The target is the FAD assembly factor SdhE from Gammaproteobacteria.

Target sequence: MSDITQYNRLFWHSRRGMLELDLLLLPFLEEVYRDLPAEDQKRYEQLLTCEDTDMFEWFMQRSQPKDPELRRIVELIIKHAGPV

Starting minibinder: SLLLKKLVKKLNGQTNPEIIKKEIIKFSVDLVKEKYGINISESDVEIDGFDFKPSYLRVLVEIDTDEGLIFIDPRFIIENGIIVYPDVEIRFYN

Structure prediction before any mutation:
């Protein structure tokens, strides 16, 4: 499987049924994912198995993931999106 | 576009995954011709991802051509069996 094919499958998994998530997941994929340590890349892939509504609540900081692995990657994505 | 509108009309109310895949393949052939002027057959079209839920349809199409790799990435939001937000990304790598 080519690197281009692998990236496009990851891109496909990052585009969700909830359009608001594009604003958070796609910039992170494009700008950060490639430079992450392998452990954080795996955490990102784990995050993509979660439900859209759960991710949205986490990114809006209305709740936190119970799983520490998910909590770490959610924090990295929030940090990239531009805190204030 | 006219191609996307025709696809949407064919898929509204459709629940059979095999029919949906067939229509996506036909659409992909037409879209590649329209956008890039590249002639491909339906047998050249590969569905790499397919996720059909009551609230959305998401597909990843890959086409390996002599001119490069093409990916087509429909994401259709569905309400009550009707596509209310048809979105298609297409990417060409050469």
């Amino acid at each position: 499987m080519s690197d281009i094919t692998q990236y496009n499958r990851l891109f496909w998994h990052s585009r969700r049924g909830m359009l608001e998530l594009d604003l958070l997941l796609l910039p992170f994929l494009e700008e950060v994912y490639r430079d992450l340590p392998a452990e954080d890349q795996k955490r990102y892939e784990q995050l993509l198995t979660c439900e859209d509504t759960d991710m949205f609540e986490w990114f809006m900081q209305r709740s936190q993931p119970k799983d520490p692995e998910l909590r770490r990657i959610v924090e990295l994505i929030i940090k990239h999106a531009g805190p204030v | 576009s006219l191609l996307l509108k025709k696809l949407v009309k064919k898929l509204n109310g459709q629940t059979n995954p095999e029919i949906i895949k067939k229509e996506i393949i036909k659409f992909s052939v037409d879209l590649v011709k329209e956008k890039y002027g590249i002639n491909i057959s339906e047998s050249d079209v590969e569905i790499d991802g397919f996720d059909f839920k009551p609230s959305y349809l998401r597909v990843l199409v890959e086409i390996d051509t002599d001119e490069g790799l093409i990916f087509i990435d429909p994401r259709f939001i569905i309400e009550n069996g009707i596509i209310v937000y048809p979105d298609v990304e297409i990417r060409f790598y050469n």

All structures and binding outcomes here are computed predictions, with no experimental measurement behind them.

The first variant, D73F/I77V, is predicted to strengthen binding greatly. On binder strand 3, Asp73 gives up a salt bridge with target Arg15. Phe73 instead lies against the target's Asn8, Phe11 and Trp12, while its backbone hydrogen-bonds to Arg15. Val77 touches target Leu19 just as Ile77 does. Covering the target's aromatic patch is the likely source of the gain, though the edits are not separated. This variant becomes the current lead.

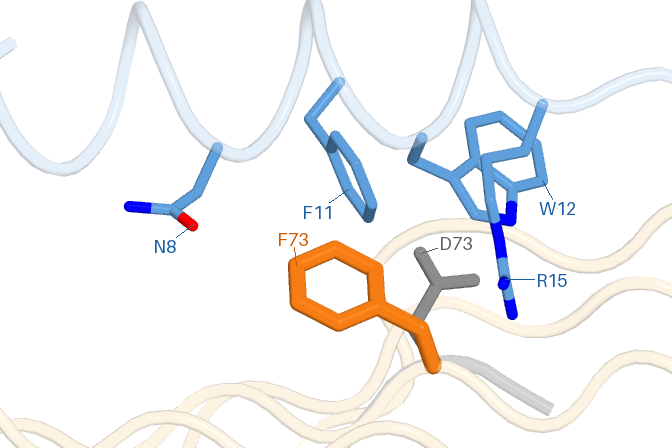
D73F beside target Asn8, Phe11, Trp12 and Arg15, with the old side chain gray, the new one orange and target residues blue. Dashes in these pictures mark polar contacts in a single prediction; the text counts only contacts that most of the models share.

L60W/F71T ranks far lower than the current lead. On strand 2, Trp60 keeps the leucine's contacts with target Arg9 and Trp12 and adds Asn8. On strand 3, Phe71 covers target Ile4, Thr5 and Asn8, whereas Thr71 only grazes Asn8. Binder Asp48 also loses its salt bridge to Arg9, and binder Val59 its backbone hydrogen bond to Trp12. The indole may crowd its neighbors while threonine leaves the target helix exposed. Neither edit is kept.

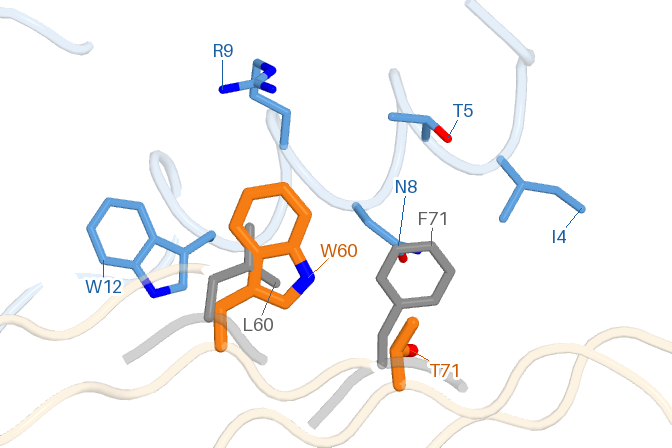
L60W/F71T with target Ile4, Thr5, Asn8, Arg9 and Trp12.

V77I/R91A is expected to enhance affinity. The restored Ile77 reaches target Gly17 as well as Leu19. On strand 4, Ala91 barely meets target Asn8, giving up the arginine's hydrogen bond there and its contact with target Phe11. Nearby, binder Asp87 gains a backbone hydrogen bond to target Arg15, and binder Glu89 settles against the same residue. Removing the long side chain may let the strand fit better, but either edit could be responsible. Both carry forward, with Phe73, in the current lead.

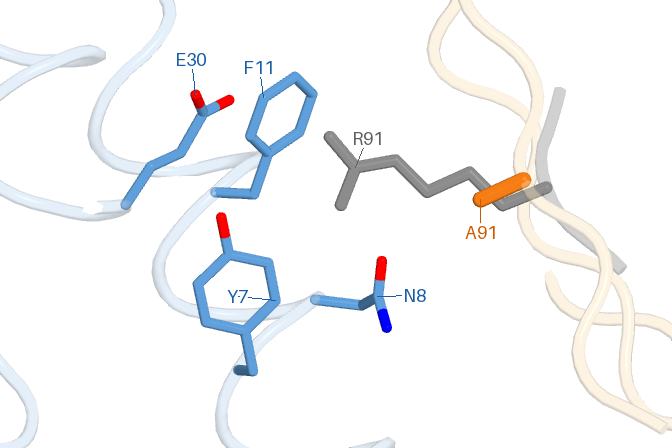
R91A with target Tyr7, Asn8, Phe11 and Glu30.

F71Q/D87W gives a large predicted loss. The variant cannot be placed reliably on the target, so its contacts are unknown. It removes both the ring covering target Ile4, Thr5 and Asn8 and the strand 4 carboxylate paired with target Arg15, and either could matter. The current lead stands.

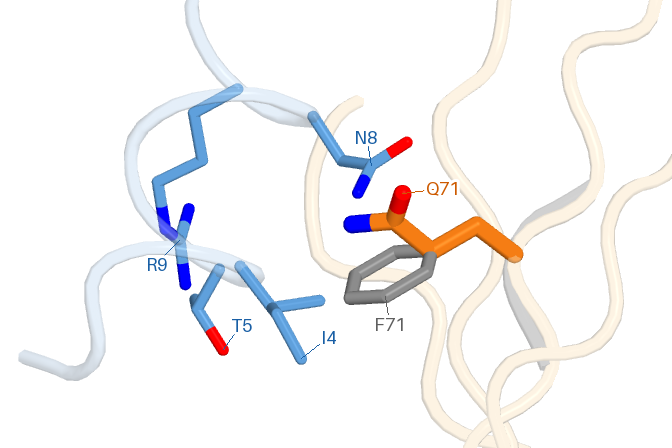
F71Q, with the variant laid onto the earlier design's pose, near target Ile4, Thr5, Asn8 and Arg9.

F71Q/Y85L is predicted to weaken binding sharply. Gln71 hydrogen-bonds to target Asn8 and the backbone of Thr5, but lacks the phenylalanine's contact with Ile4. On strand 4, Leu85 makes no lasting contact where Tyr85 rests on target Leu19, and binder Phe73 comes away from target Phe11. New polar bonds apparently fail to make up for the lost nonpolar packing, and the edits are dropped.

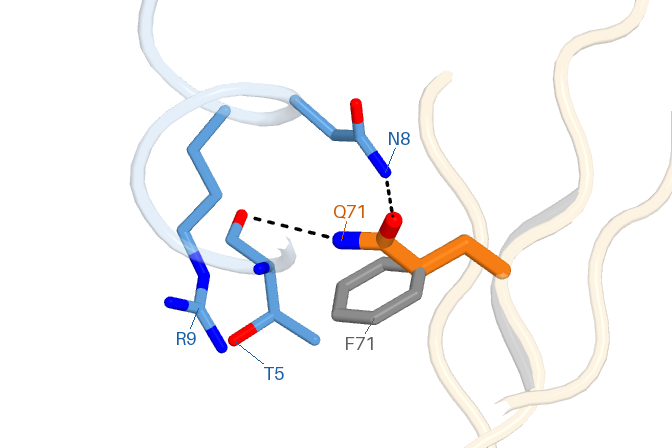
F71Q, with the old binder laid onto the new pose, near target Thr5, Asn8 and Arg9.

F71D/Y85K ranks much lower. Lys85 still lies against target Leu19, presumably through its methylene chain. Asp71 hydrogen-bonds to target Asn8 but reaches neither Ile4 nor Thr5. Since position 85 keeps its contact, suspicion falls more on the short, charged side chain at 71, although the lysine may contribute.

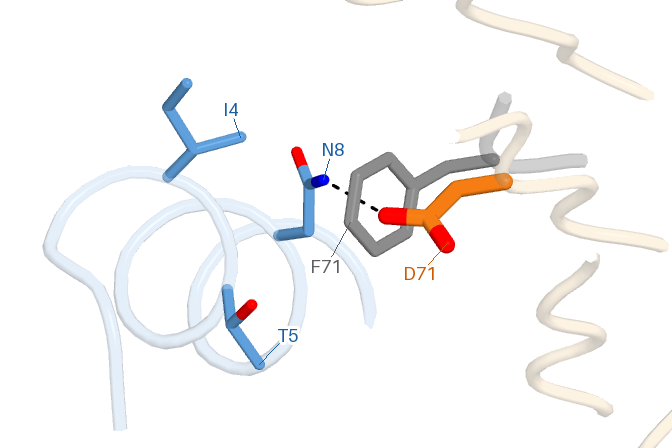
F71D with target Ile4, Thr5 and Asn8.

L60K/F73L is expected to reduce affinity greatly, and no dependable bound arrangement emerges. In the current lead, Leu60 sits against target Arg9 and Trp12, so lysine would bring a positive charge next to an arginine. Leu73 would offer the target's aromatic patch less surface than phenylalanine. Both explanations are inferences from the old contacts.

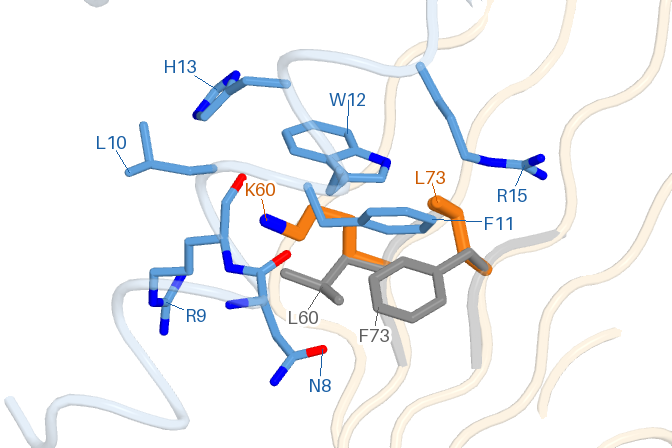
L60K/F73L, with the variant laid onto the earlier design's pose, near target Asn8, Arg9, Phe11, Trp12 and Arg15.

For L69E/F71D, the predicted loss is large. Position 69 on strand 3 only brushes the target, whether as leucine or glutamate. Asp71 again bonds to target Asn8 while leaving Ile4 and Thr5, and binder Glu89 no longer rests on target Arg15. The repeated pattern suggests that this stretch of target helix prefers a broad hydrophobic face to a carboxylate.

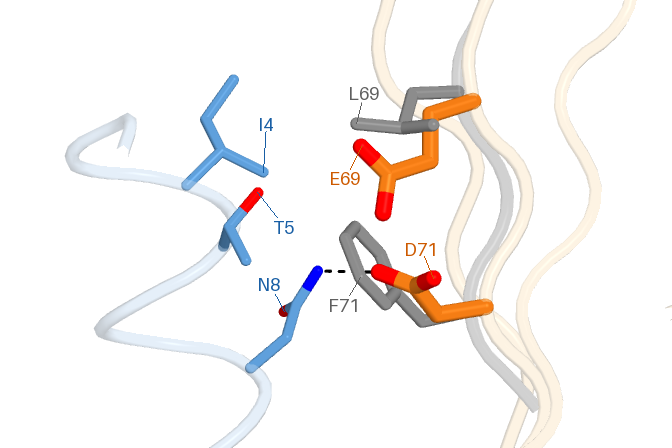
L69E/F71D with target Ile4, Thr5 and Asn8.

L69I/D87Y ranks far below the current lead. Ile69 has no persistent contact, a small change from the marginal leucine. Tyr87 lies against target Arg15 but forms neither the aspartate's salt bridge nor its backbone hydrogen bond. Binder Glu89 takes up a salt bridge to Arg15, yet binder Tyr56 and Arg58 lose their packing on target Gly17 and Arg16, respectively. Asp87 may therefore help position the binder along this whole target loop.

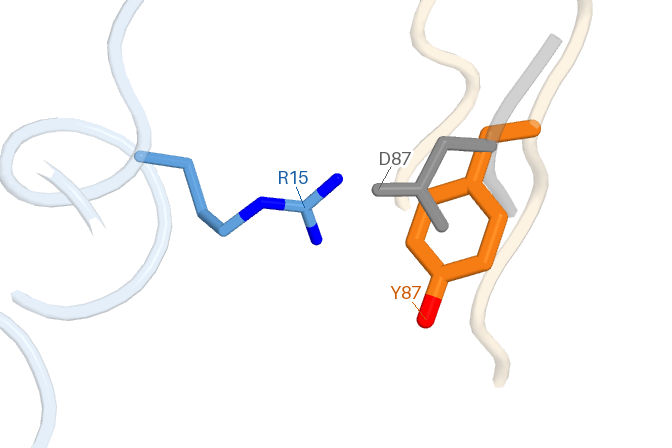
D87Y with target Arg15.

L60S/R75Q is predicted to weaken binding substantially. Ser60 retains target Trp12 but loses Arg9. On strand 3, Arg75 pairs with target Asp22, hydrogen-bonds to the backbone of Arg16 and lies along Arg15 and Leu19; Gln75 keeps only the Arg15 contact. The arginine's reach and charge seem to be worth its closeness to the positive Arg15, though the smaller residue at 60 may share in the loss.

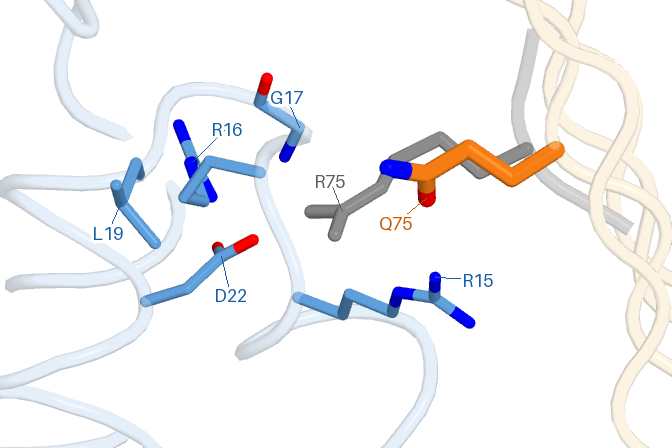
R75Q with target Arg15, Arg16, Gly17, Leu19 and Asp22.

F71D/R75V brings a large predicted loss, with no trustworthy model of the complex. Valine cannot reproduce the arginine's bonds to target Asp22 and the Arg16 backbone, and aspartate removes the ring over target Ile4 and Thr5. Plausibly, the variant loosens its hold on two separate parts of the site at once.

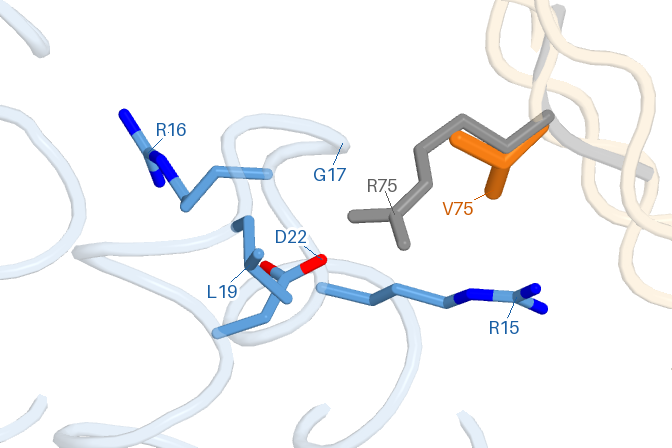
R75V with target Arg15, Arg16, Gly17, Leu19 and Asp22.

D48G/E62S is expected to reduce affinity sharply, and its placement on the target is uncertain. In the current lead, Asp48 on strand 1 forms a salt bridge with target Arg9, while Glu62 on strand 2 only skims target Thr5. The edits remove negative charge near Arg9, and glycine may also destabilize the strand.

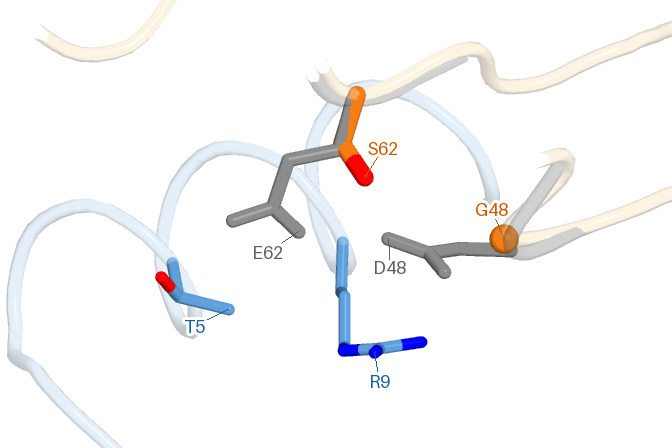
D48G/E62S, with the variant laid onto the earlier design's pose, near target Thr5 and Arg9.

G49E/L60E ranks far lower and yields no reliable bound structure. Gly49 on strand 1 lies at the edge of target Trp12, and Leu60 contacts both Trp12 and target Arg9. Glutamate might look like a partner for that arginine, but these edits would put charges beside the indole and remove its hydrophobic neighbor, which probably costs more.

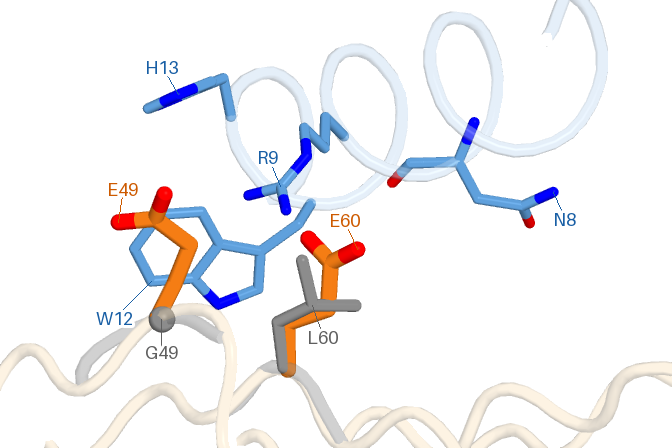
G49E/L60E, with the variant laid onto the earlier design's pose, near target Asn8, Arg9, Trp12 and His13.

R58K/D87L is predicted to weaken binding. On strand 2, Lys58 preserves the hydrogen bonds to the backbone of target Trp12 and Arg15, but puts its charge near target Arg16 without the arginine's packing there. Leu87 touches Arg15 without the aspartate's polar bonds. Binder Glu89 again picks up a salt bridge to Arg15, apparently without compensating fully.

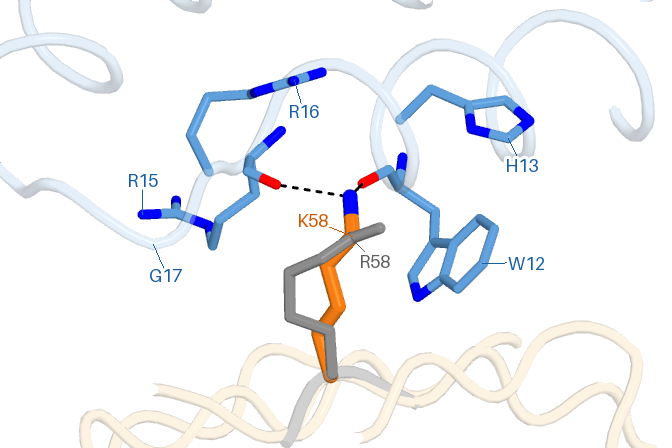
R58K with target Trp12, His13, Arg15, Arg16 and Gly17.

F73L/E89T leaves predicted affinity about unchanged. Leu73 still covers target Phe11 and Trp12, though it loses Asn8 and the backbone bond to Arg15. On strand 4, Thr89 trades the glutamate's packing on Arg15 for a hydrogen bond and touches Phe11, while binder Arg58 gains contact with target His13. Leucine thus seems adequate at 73, at least alongside Thr89, which points to lysine as the likelier problem in L60K/F73L. The current lead is retained.

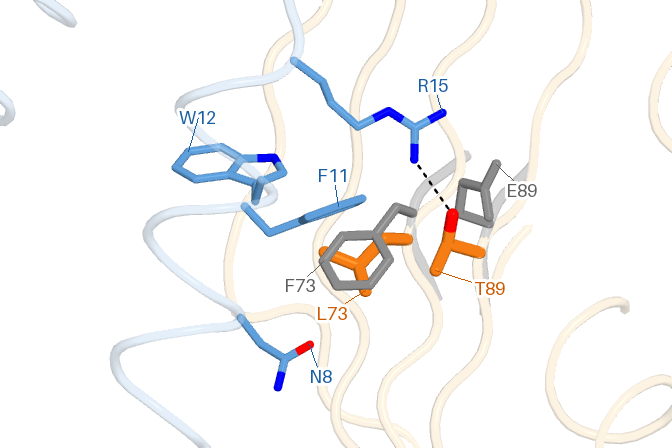
F73L/E89T with target Asn8, Phe11, Trp12 and Arg15.

I77E/D87G gives a large predicted loss. Neither new residue stays in touch with the target: Glu77 gives up the isoleucine's contacts with target Gly17 and Leu19, and Gly87 the bonds to target Arg15. Binder Tyr56 and Arg58 also lose packing on that loop. A charge probably suits the Leu19 surface poorly, but its effect cannot be separated from the removal of Asp87.

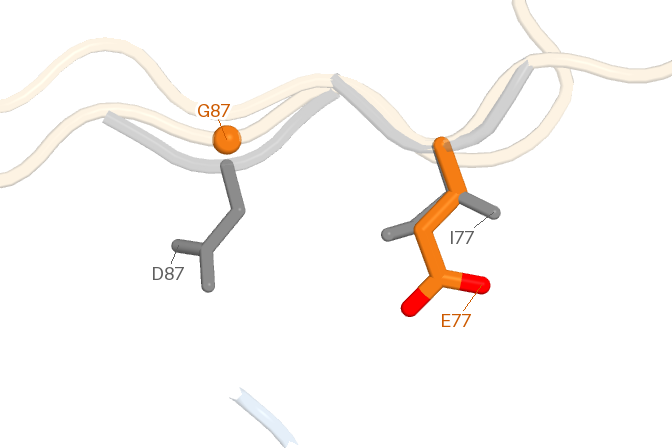
I77E/D87G, with the old binder laid onto the new pose and no target residue close enough to draw.

The best design overall is the V77I/R91A variant. Because position 77 returns to isoleucine, it differs from the start only by D73F/R91A. It ranks far higher than the starting design, and its interface is predicted with confidence.

Final sequence: SLLLKKLVKKLNGQTNPEIIKKEIIKFSVDLVKEKYGINISESDVEIDGFDFKPSYLRVLVEIDTDEGLIFIFPRFIIENGIIVYPDVEIAFYN

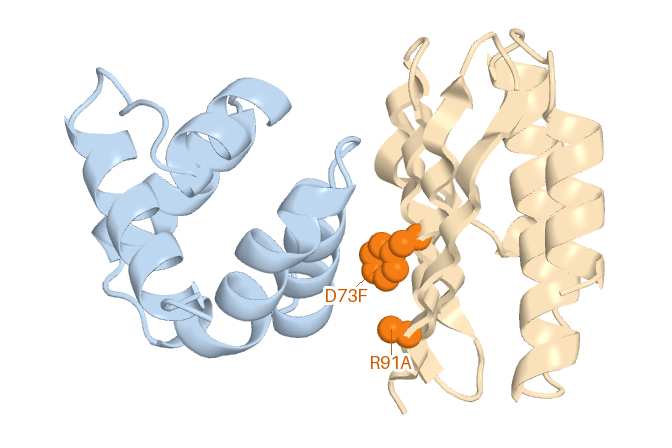
The final complex, with the target pale blue, the binder pale orange and the side chains that differ from the start as orange spheres.

The predictions favor a binder sheet that lays hydrophobic side chains across the helices of SdhE. Binder position 73 covers target Phe11 and Trp12, as phenylalanine or, alongside Thr89, as leucine. Binder Phe71 spans target Ile4, Thr5 and Asn8, binder Leu60 fits against target Arg9 and Trp12, and binder Ile77 and Tyr85 meet target Leu19. A small alanine suffices at 91.

Around this packing, the predictions favor specific polar partners: binder Asp48 for target Arg9, binder Asp87 for target Arg15, binder Arg75 for target Asp22, and binder Arg58 for the target backbone at Trp12 and Arg15. They disfavor small or polar replacements at 71, charged, very small or bulky residues at 60, an acid at 73 or 77, and loss of the charges at 48, 75 and 87. Because every variant carries paired edits, these preferences are inferred from the pattern of contacts and outcomes.